Engineer: The target is the bulb-type lectin domain-containing protein from Couchioplanes caeruleus.

Target sequence: MVGVARTGPGYALVDRAGRVTAFATSGTAPRSVLYPGERLHPGEQLTSGNGRYVLVMQGDGNLVEYDAGRPVWASGTNGRSGAVLEAQQDGNFVVYAPGHVAVWSTGTSGRPGSVLRIQDDRNVVVYAPGNLAAWASQTGV

Starting minibinder: DENVDWEDLSSKEMKEFIVFLASFMKEVHEKRSKGELTEKVLKKIARKHLKKYSKMSPNVKKYMKLFVEDFIEDHAAQ

Backbone model:
Amino acid sequence: MVGVARTGPGYALVDRAGRVTAFATSGTAPRSVLYPGERLHPGEQLTSGNGRYVLVMQGDGNLVEYDAGRPVWASGTNGRSGAVLEAQQDGNFVVYAPGHVAVWSTGTSGRPGSVLRIQDDRNVVVYAPGNLAAWASQTGV
Amino acid sequence: DENVDWEDLSSKEMKEFIVFLASFMKEVHEKRSKGELTEKVLKKIARKHLKKYSKMSPNVKKYMKLFVEDFIEDHAAQ
Repeated sequence: MVGVARTGPGYALVDRAGRVTAFATSGTAPRSVLYPGERLHPGEQLTSGNGRYVLVMQGDGNLVEYDAGRPVWASGTNGRSGAVLEAQQDGNFVVYAPGHVAVWSTGTSGRPGSVLRIQDDRNVVVYAPGNLAAWASQTGV
Repeated sequence: DENVDWEDLSSKEMKEFIVFLASFMKEVHEKRSKGELTEKVLKKIARKHLKKYSKMSPNVKKYMKLFVEDFIEDHAAQ
């Protein structure tokens, strides 16, 4: 076991092979949706409803989706330790390095009420209200 | 997908919708942090905030309802 990440209601263990196991800490399922005004702090993650796929805001500053411990998508922002993913009220999802320096985003501003969802088909999608897809990781299986 | 006219919100209407979003999510987070966010409580929060902002334009109220319905559906699926 090489790391433990805290999630909203739970945590995740990552082994040296990159395998990820998610647990709920308060008896509720891990969250699969990041809503306006919410953040993923270093070590926090979203977990798909089936528990298999995780989107992790890593301590090294990279935002990474794992499929059973294998990385399948990344923001490419490693080296920005302490970065936070913010779900902005304007509909954009932005990785901010310390000092509130934007280093990556989904480019989805102008759609207030948008959510970021990690899905049971592995795709990570920004949906505007009414389930309008505005951005995707394109990692669906 | 073509049934949502997202570009119909004026700048003023977008600001009104954001006021609703912030108010609704604040109370949701408060209840979640106390371990009190059951489906019944969530539905009460939703009704309260939809009523609180019932004077907003019909277009804003349409998007408030869409957001709340999606949120409740997501919560019930967990």

Analyst: Every structure and outcome here is a computed prediction, and none comes from a laboratory measurement.

Engineer: What happens with Phe71 to Leu, in the binder's third helix?

Analyst: The variant is predicted to bind more weakly. Phe71 rests against the target's Tyr35, and with leucine the binder has no reliable placement. Leucine is still hydrophobic, but its shorter, forked side chain may meet the tyrosine ring poorly. Phe71 stays.

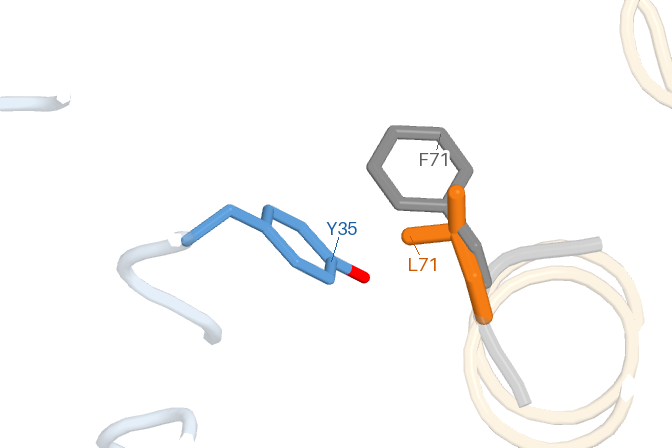
Binder Phe71 to Leu beside target Tyr35, with the old side chain gray, the new one orange and the target blue. In every panel, a dashed line is a polar contact in that particular model; the description keeps to bonds found in a majority of the models.

Engineer: What about Ala22 to Thr, in the binder's first helix?

Analyst: Predicted binding is weaker. Ala22 only grazes the target's Gln89, and threonine leaves the docking uncertain. Its branch next to the backbone may suit the helix less well while adding little reach. The parent sequence is unchanged.

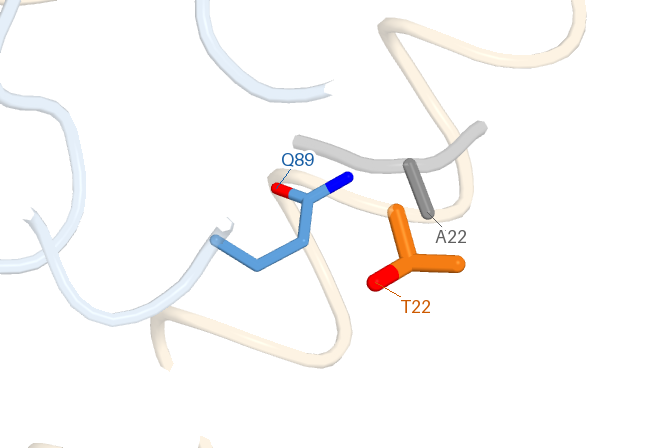
Binder Ala22 to Thr, with target Gln89.

Engineer: And Ala22 to Met at the same position?

Analyst: This one is predicted to bind more tightly. Methionine settles against the target's Gln89, so a long, flexible side chain seems to span a gap that alanine leaves open. The variant becomes the parent sequence.

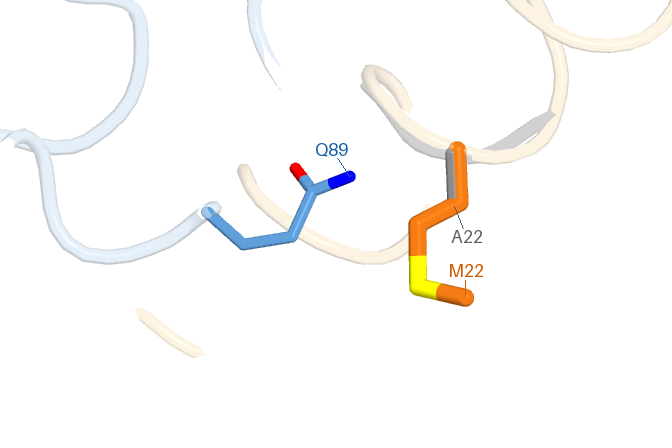
Binder Ala22 to Met, with target Gln89.

Engineer: How does His29 to Arg fare, further along that helix?

Analyst: It is predicted to bind about as tightly as the parent sequence. His29 lies against the target's Glu38 and hydrogen bonds to it. Arginine still touches Glu38 but bonds to the backbone of target Pro36 instead, while binder Phe67 loses contact with target Tyr35. The trade appears even, and His29 stays.

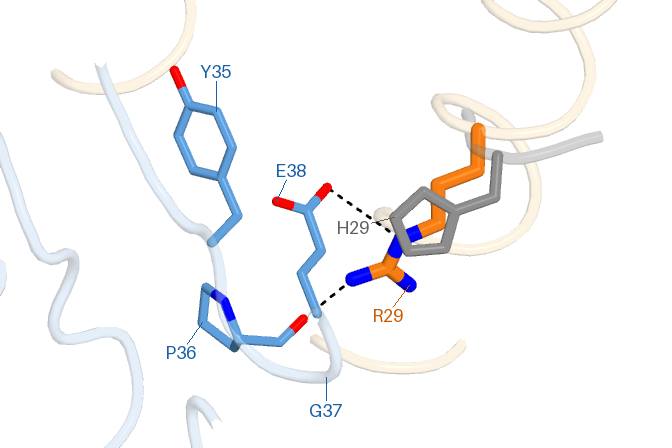
Binder His29 to Arg, near target Tyr35, Pro36 and Glu38.

Engineer: Suppose the binder takes Met14 to Lys and Phe67 to Arg together?

Analyst: The pair is predicted to bind much more weakly and is dropped. In the first helix, Met14 covers target Gly110 and Pro112; in the third, Phe67 covers target Tyr35, Pro36 and Gly113. No dependable complex emerges with the replacements. Burying charges on these uncharged surfaces is probably costly, though either change could be responsible.

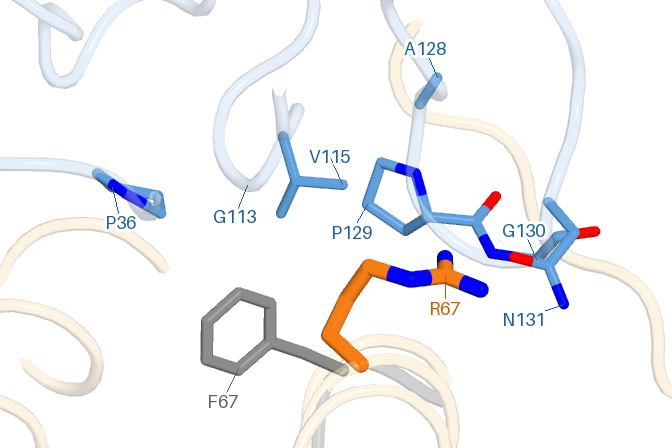
Binder Phe67 to Arg, overlaid on the parent's pose, near target Pro36, Gly113 and Pro129.

Engineer: What about Met14 to Ile with Ile18 to Ala, both in the binder's first helix?

Analyst: Modelled binding is far weaker, so neither is kept. Both original residues lean on target Pro112, with Met14 also reaching target Gly110 and Ile18 reaching target Gln89. The variant's position is unresolved. The shorter side chains may leave the proline poorly covered, but their effects cannot be separated.

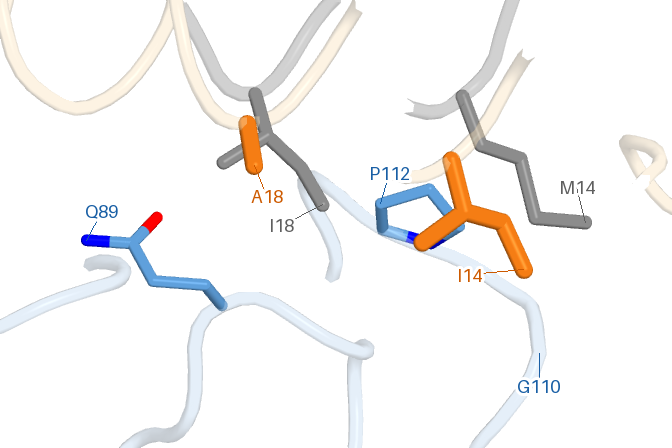
Binder Met14 to Ile and Ile18 to Ala, with target Gln89, Gly110 and Pro112.

Engineer: What does the binder's Phe67 to Met do alone?

Analyst: It greatly weakens predicted binding. The ring's contacts with target Tyr35, Pro36 and Gly113 give way to an uncertain arrangement. Hydrophobicity alone seems insufficient here, perhaps because a broad, flat ring lies better across proline and glycine. Phe67 stays.

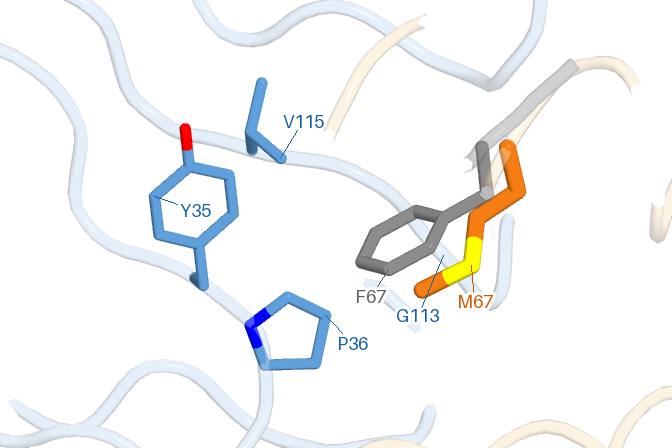
Binder Phe67 to Met, with target Tyr35, Pro36, Gly113 and Val115.

Engineer: And the binder's Leu21 to Val combined with Phe71 to Gln?

Analyst: That variant is expected to bind much more weakly and is set aside. Leu21, in the first helix, sits against target Pro112 and Gly113, and Phe71 against target Tyr35. With both replaced, the binder cannot be placed reliably. Valine's shorter reach, glutamine's polarity or both could be the cause.

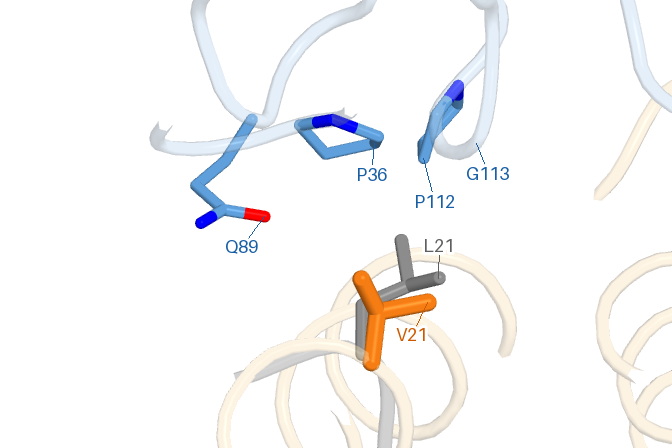
Binder Leu21 to Val, overlaid on the parent's pose, near target Pro112 and Gly113.

Engineer: What comes of Asp74 to Lys, in the binder's third helix?

Analyst: The prediction is weaker binding. Asp74 makes a hydrogen bond to target Tyr35 and a salt bridge to target Arg117. Lysine instead touches the target's Val33 and Val115 and hydrogen bonds to its Asn131, but puts a positive charge near Arg117. Binder Phe67 also loses contact with Tyr35. Swapping attraction for repulsion probably outweighs the gains, and Asp74 is retained.

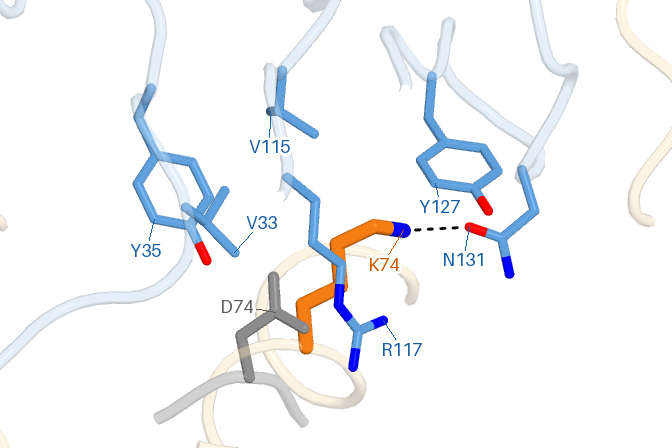
Binder Asp74 to Lys, among target Val33, Tyr35, Val115, Arg117 and Asn131.

Engineer: How about Phe17 to Ile, in the binder's first helix?

Analyst: Predicted binding is essentially unchanged. Phe17 spans target Pro112, Gly113 and Pro129, whereas isoleucine meets only Pro112. The binder shifts, however, and its Tyr63 now touches Pro112 and hydrogen bonds to that residue's backbone. Binder Phe67 trades target Tyr35 for Pro129, and binder Arg32 moves away from the like charge of target Arg31. These adjustments may offset the lost ring. The parent sequence keeps Phe17.

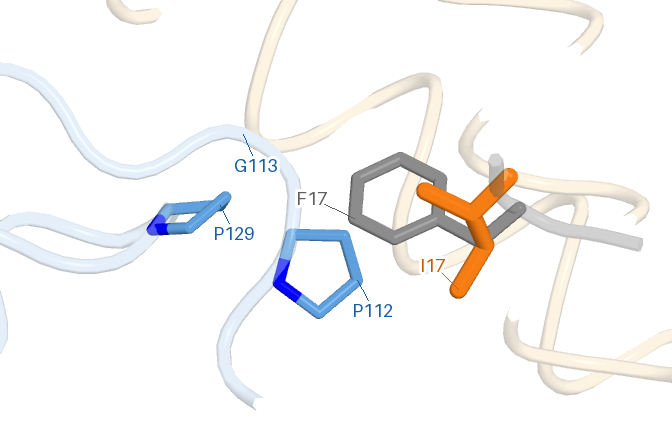
Binder Phe17 to Ile, with target Pro112, Gly113 and Pro129.

Engineer: What about Trp6 to Val, in the loop near the binder's start?

Analyst: It is predicted to bind more weakly. Trp6 reaches across target Arg111, Ala128, Pro129 and Leu132, while valine makes no lasting contact. Binder Phe17 also loses target Pro129, and binder Leu66 loses target Gly130. The large ring may steady this whole edge of the interface, and it stays.

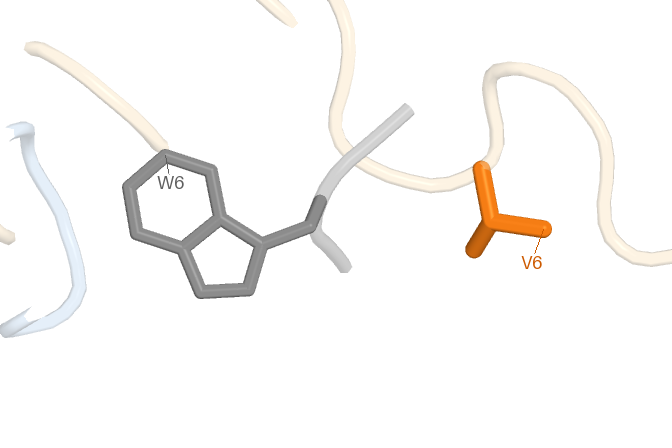
Binder Trp6 to Val, with the earlier binder overlaid on the new pose and no target residue near enough to draw.

Engineer: And the binder's Phe67 to Tyr?

Analyst: Much weaker binding is predicted. Tyrosine adds only a hydroxyl to the ring that meets target Tyr35, Pro36 and Gly113, yet no clear binding mode remains. The site may lack room or a hydrogen bond partner for that group. Taken with the methionine result, this suggests a need for both ring shape and a nonpolar tip. Phe67 remains.

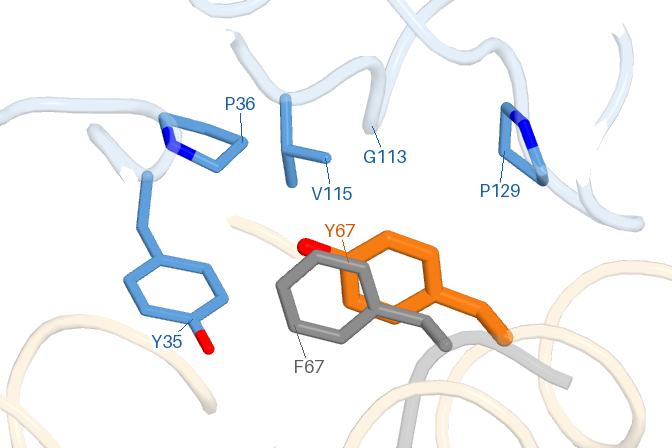
Binder Phe67 to Tyr, near target Tyr35, Pro36 and Gly113.

Engineer: What if the binder has Leu21 to His and Asp74 to Phe?

Analyst: Computed binding weakens sharply, and the pair is discarded. The docking is uncertain, so only the old contacts offer clues. Histidine brings polarity to where leucine meets target Pro112 and Gly113, and phenylalanine cannot reproduce aspartate's bonds to target Tyr35 and Arg117. Either could account for the loss.

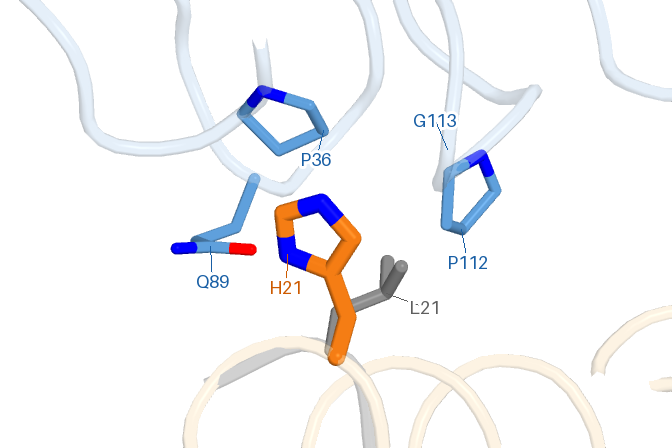
Binder Leu21 to His, overlaid on the parent's pose, near target Pro112 and Gly113.

Engineer: How does the binder do with Met14 to Ser plus Leu21 to Phe?

Analyst: It is predicted to bind far more weakly, with no settled position on the target. Serine may be too small and polar to replace methionine against target Gly110 and Pro112, while phenylalanine may crowd leucine's spot by target Pro112 and Gly113. Neither effect is isolated, and the parent sequence stands.

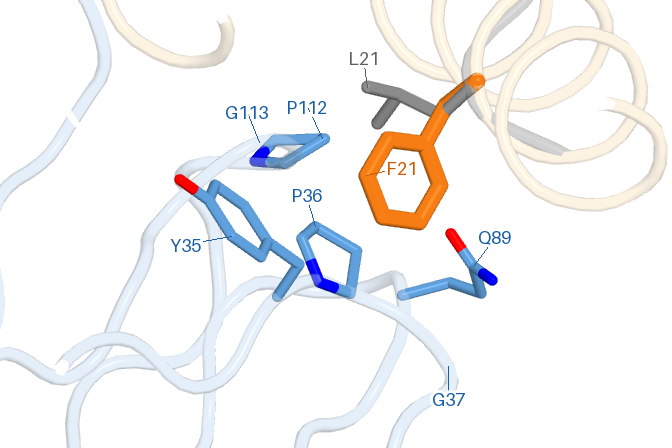
Binder Leu21 to Phe, overlaid on the parent's pose, near target Pro36, Pro112 and Gly113.

Engineer: What about Asp5 to Asn, in the binder's opening loop, with Phe71 to Met?

Analyst: Together they are predicted to bind more tightly, and both enter the parent sequence. Position 5 has no consistent target contact before or after. Met71 keeps the contact with target Tyr35, perhaps adapting to the ring better than leucine can. Binder Arg32 now rests against target Arg31, and binder Gln78 gains a hydrogen bond to target Ser32. Although only Met71 touches the target, the credit cannot be assigned to it alone.

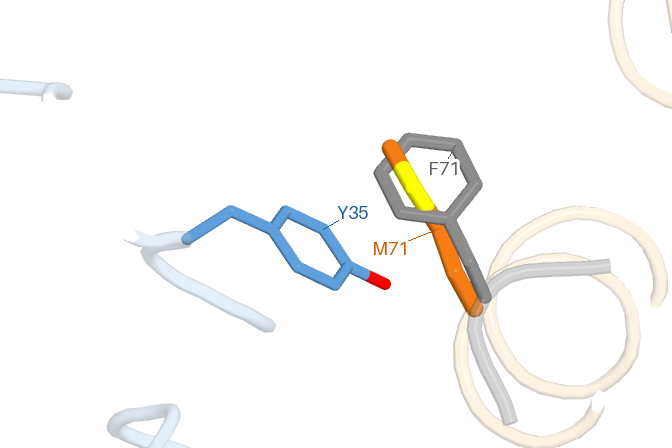
Binder Phe71 to Met, with target Tyr35.

Engineer: And Val4 to Ala, in that same binder loop?

Analyst: Expected binding stays about level. Val4 touches target Leu132 and alanine gives up that contact, which suggests it contributes little. The parent sequence keeps Val4.

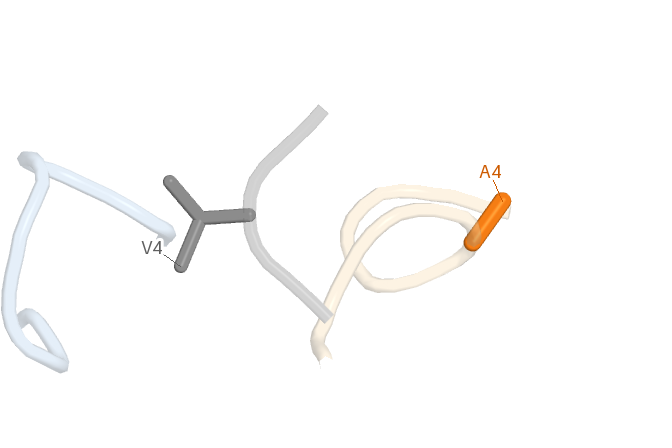
Binder Val4 to Ala, with the earlier binder overlaid on the new pose and no target residue near enough to draw.

Engineer: What does the binder's Met71 to Asp do?

Analyst: The variant is predicted to bind much more weakly. Methionine lies against target Tyr35, whereas aspartate yields no trustworthy arrangement. A short, charged side chain probably covers the ring poorly and is costly to shield from water. Met71 stays.

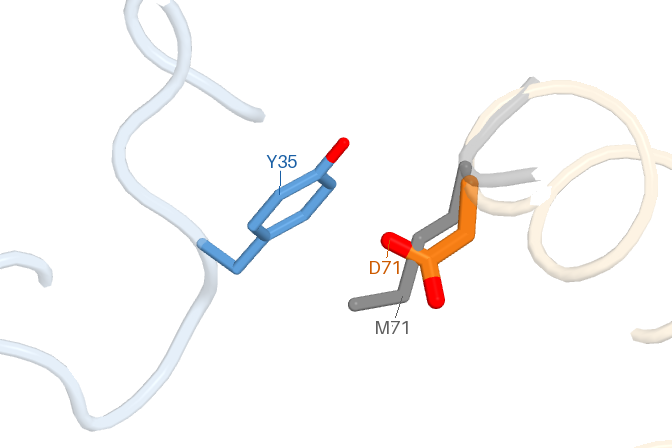
Binder Met71 to Asp, overlaid on the parent's pose, with target Tyr35.

Engineer: How about Asp70 to Gln, next door in the binder's third helix?

Analyst: It is predicted to bind much more tightly and becomes the parent sequence. Asp70 hydrogen bonds to the backbone of target Gly130, while glutamine only brushes target Val115, Arg117 and Asn131. Binder Asp74 gains close contact with target Tyr35 and loses it with target Val33, and binder Arg32 no longer rests against target Arg31. Removing a charge from the interface may help, but the contacts do not explain so large a gain.

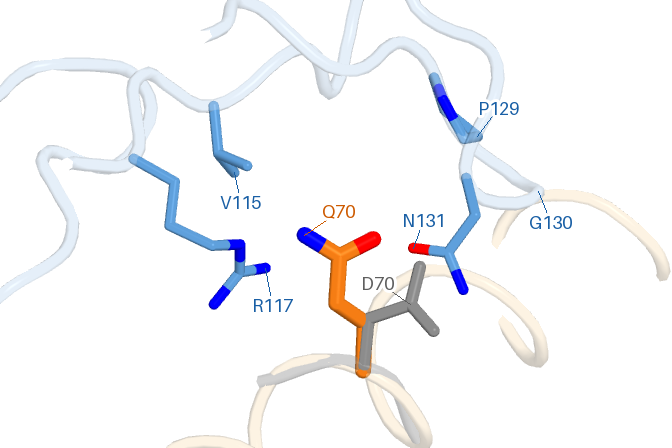
Binder Asp70 to Gln, near target Val115, Arg117, Gly130 and Asn131.

Engineer: Which design is best overall?

Analyst: The one carrying Asp5 to Asn, Ala22 to Met, Asp70 to Gln and Phe71 to Met. It is predicted to bind much more tightly than the starting design, and its interface is modelled with confidence.

Final sequence: DENVNWEDLSSKEMKEFIVFLMSFMKEVHEKRSKGELTEKVLKKIARKHLKKYSKMSPNVKKYMKLFVEQMIEDHAAQ

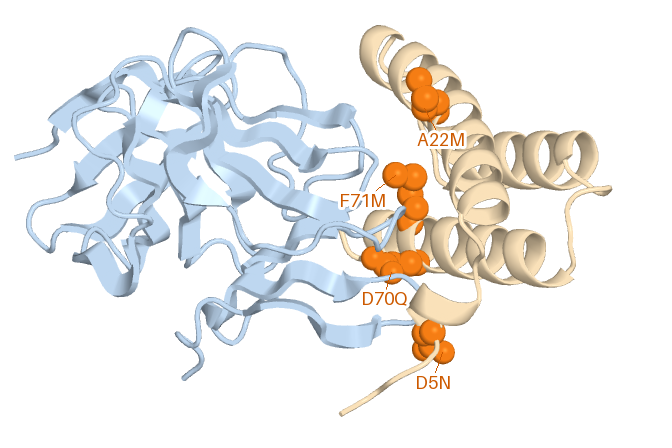
The whole final complex, with the target pale blue, the binder pale orange and side chains that differ from the start as orange spheres.

Engineer: So what does this target want from a binder?

Analyst: The predictions favor closely fitted, nonpolar cover over the target's Tyr35, Pro36, Pro112 and Gly113. On the binder, that means phenylalanine at 67 and methionine or phenylalanine at 71, with Met25 also against the tyrosine. Met14, Ile18 and Leu21 surround target Pro112 and look worth keeping, though that evidence comes only from paired changes. The binder also benefits from a large ring at 6 and a long side chain, methionine, at 22. Its positions 4, 17 and 29 each tolerate the one replacement tried.

Among the binder's polar residues, the predictions favor aspartate at 74, facing target Tyr35 and Arg117, and neutral glutamine over aspartate at 70. Binder His29 and Arg32 pair with target Glu38. The changes they argue against are a positive charge at 74, leucine or aspartate at 71, threonine at 22, a small residue at 6, and even seemingly mild replacements for Phe67.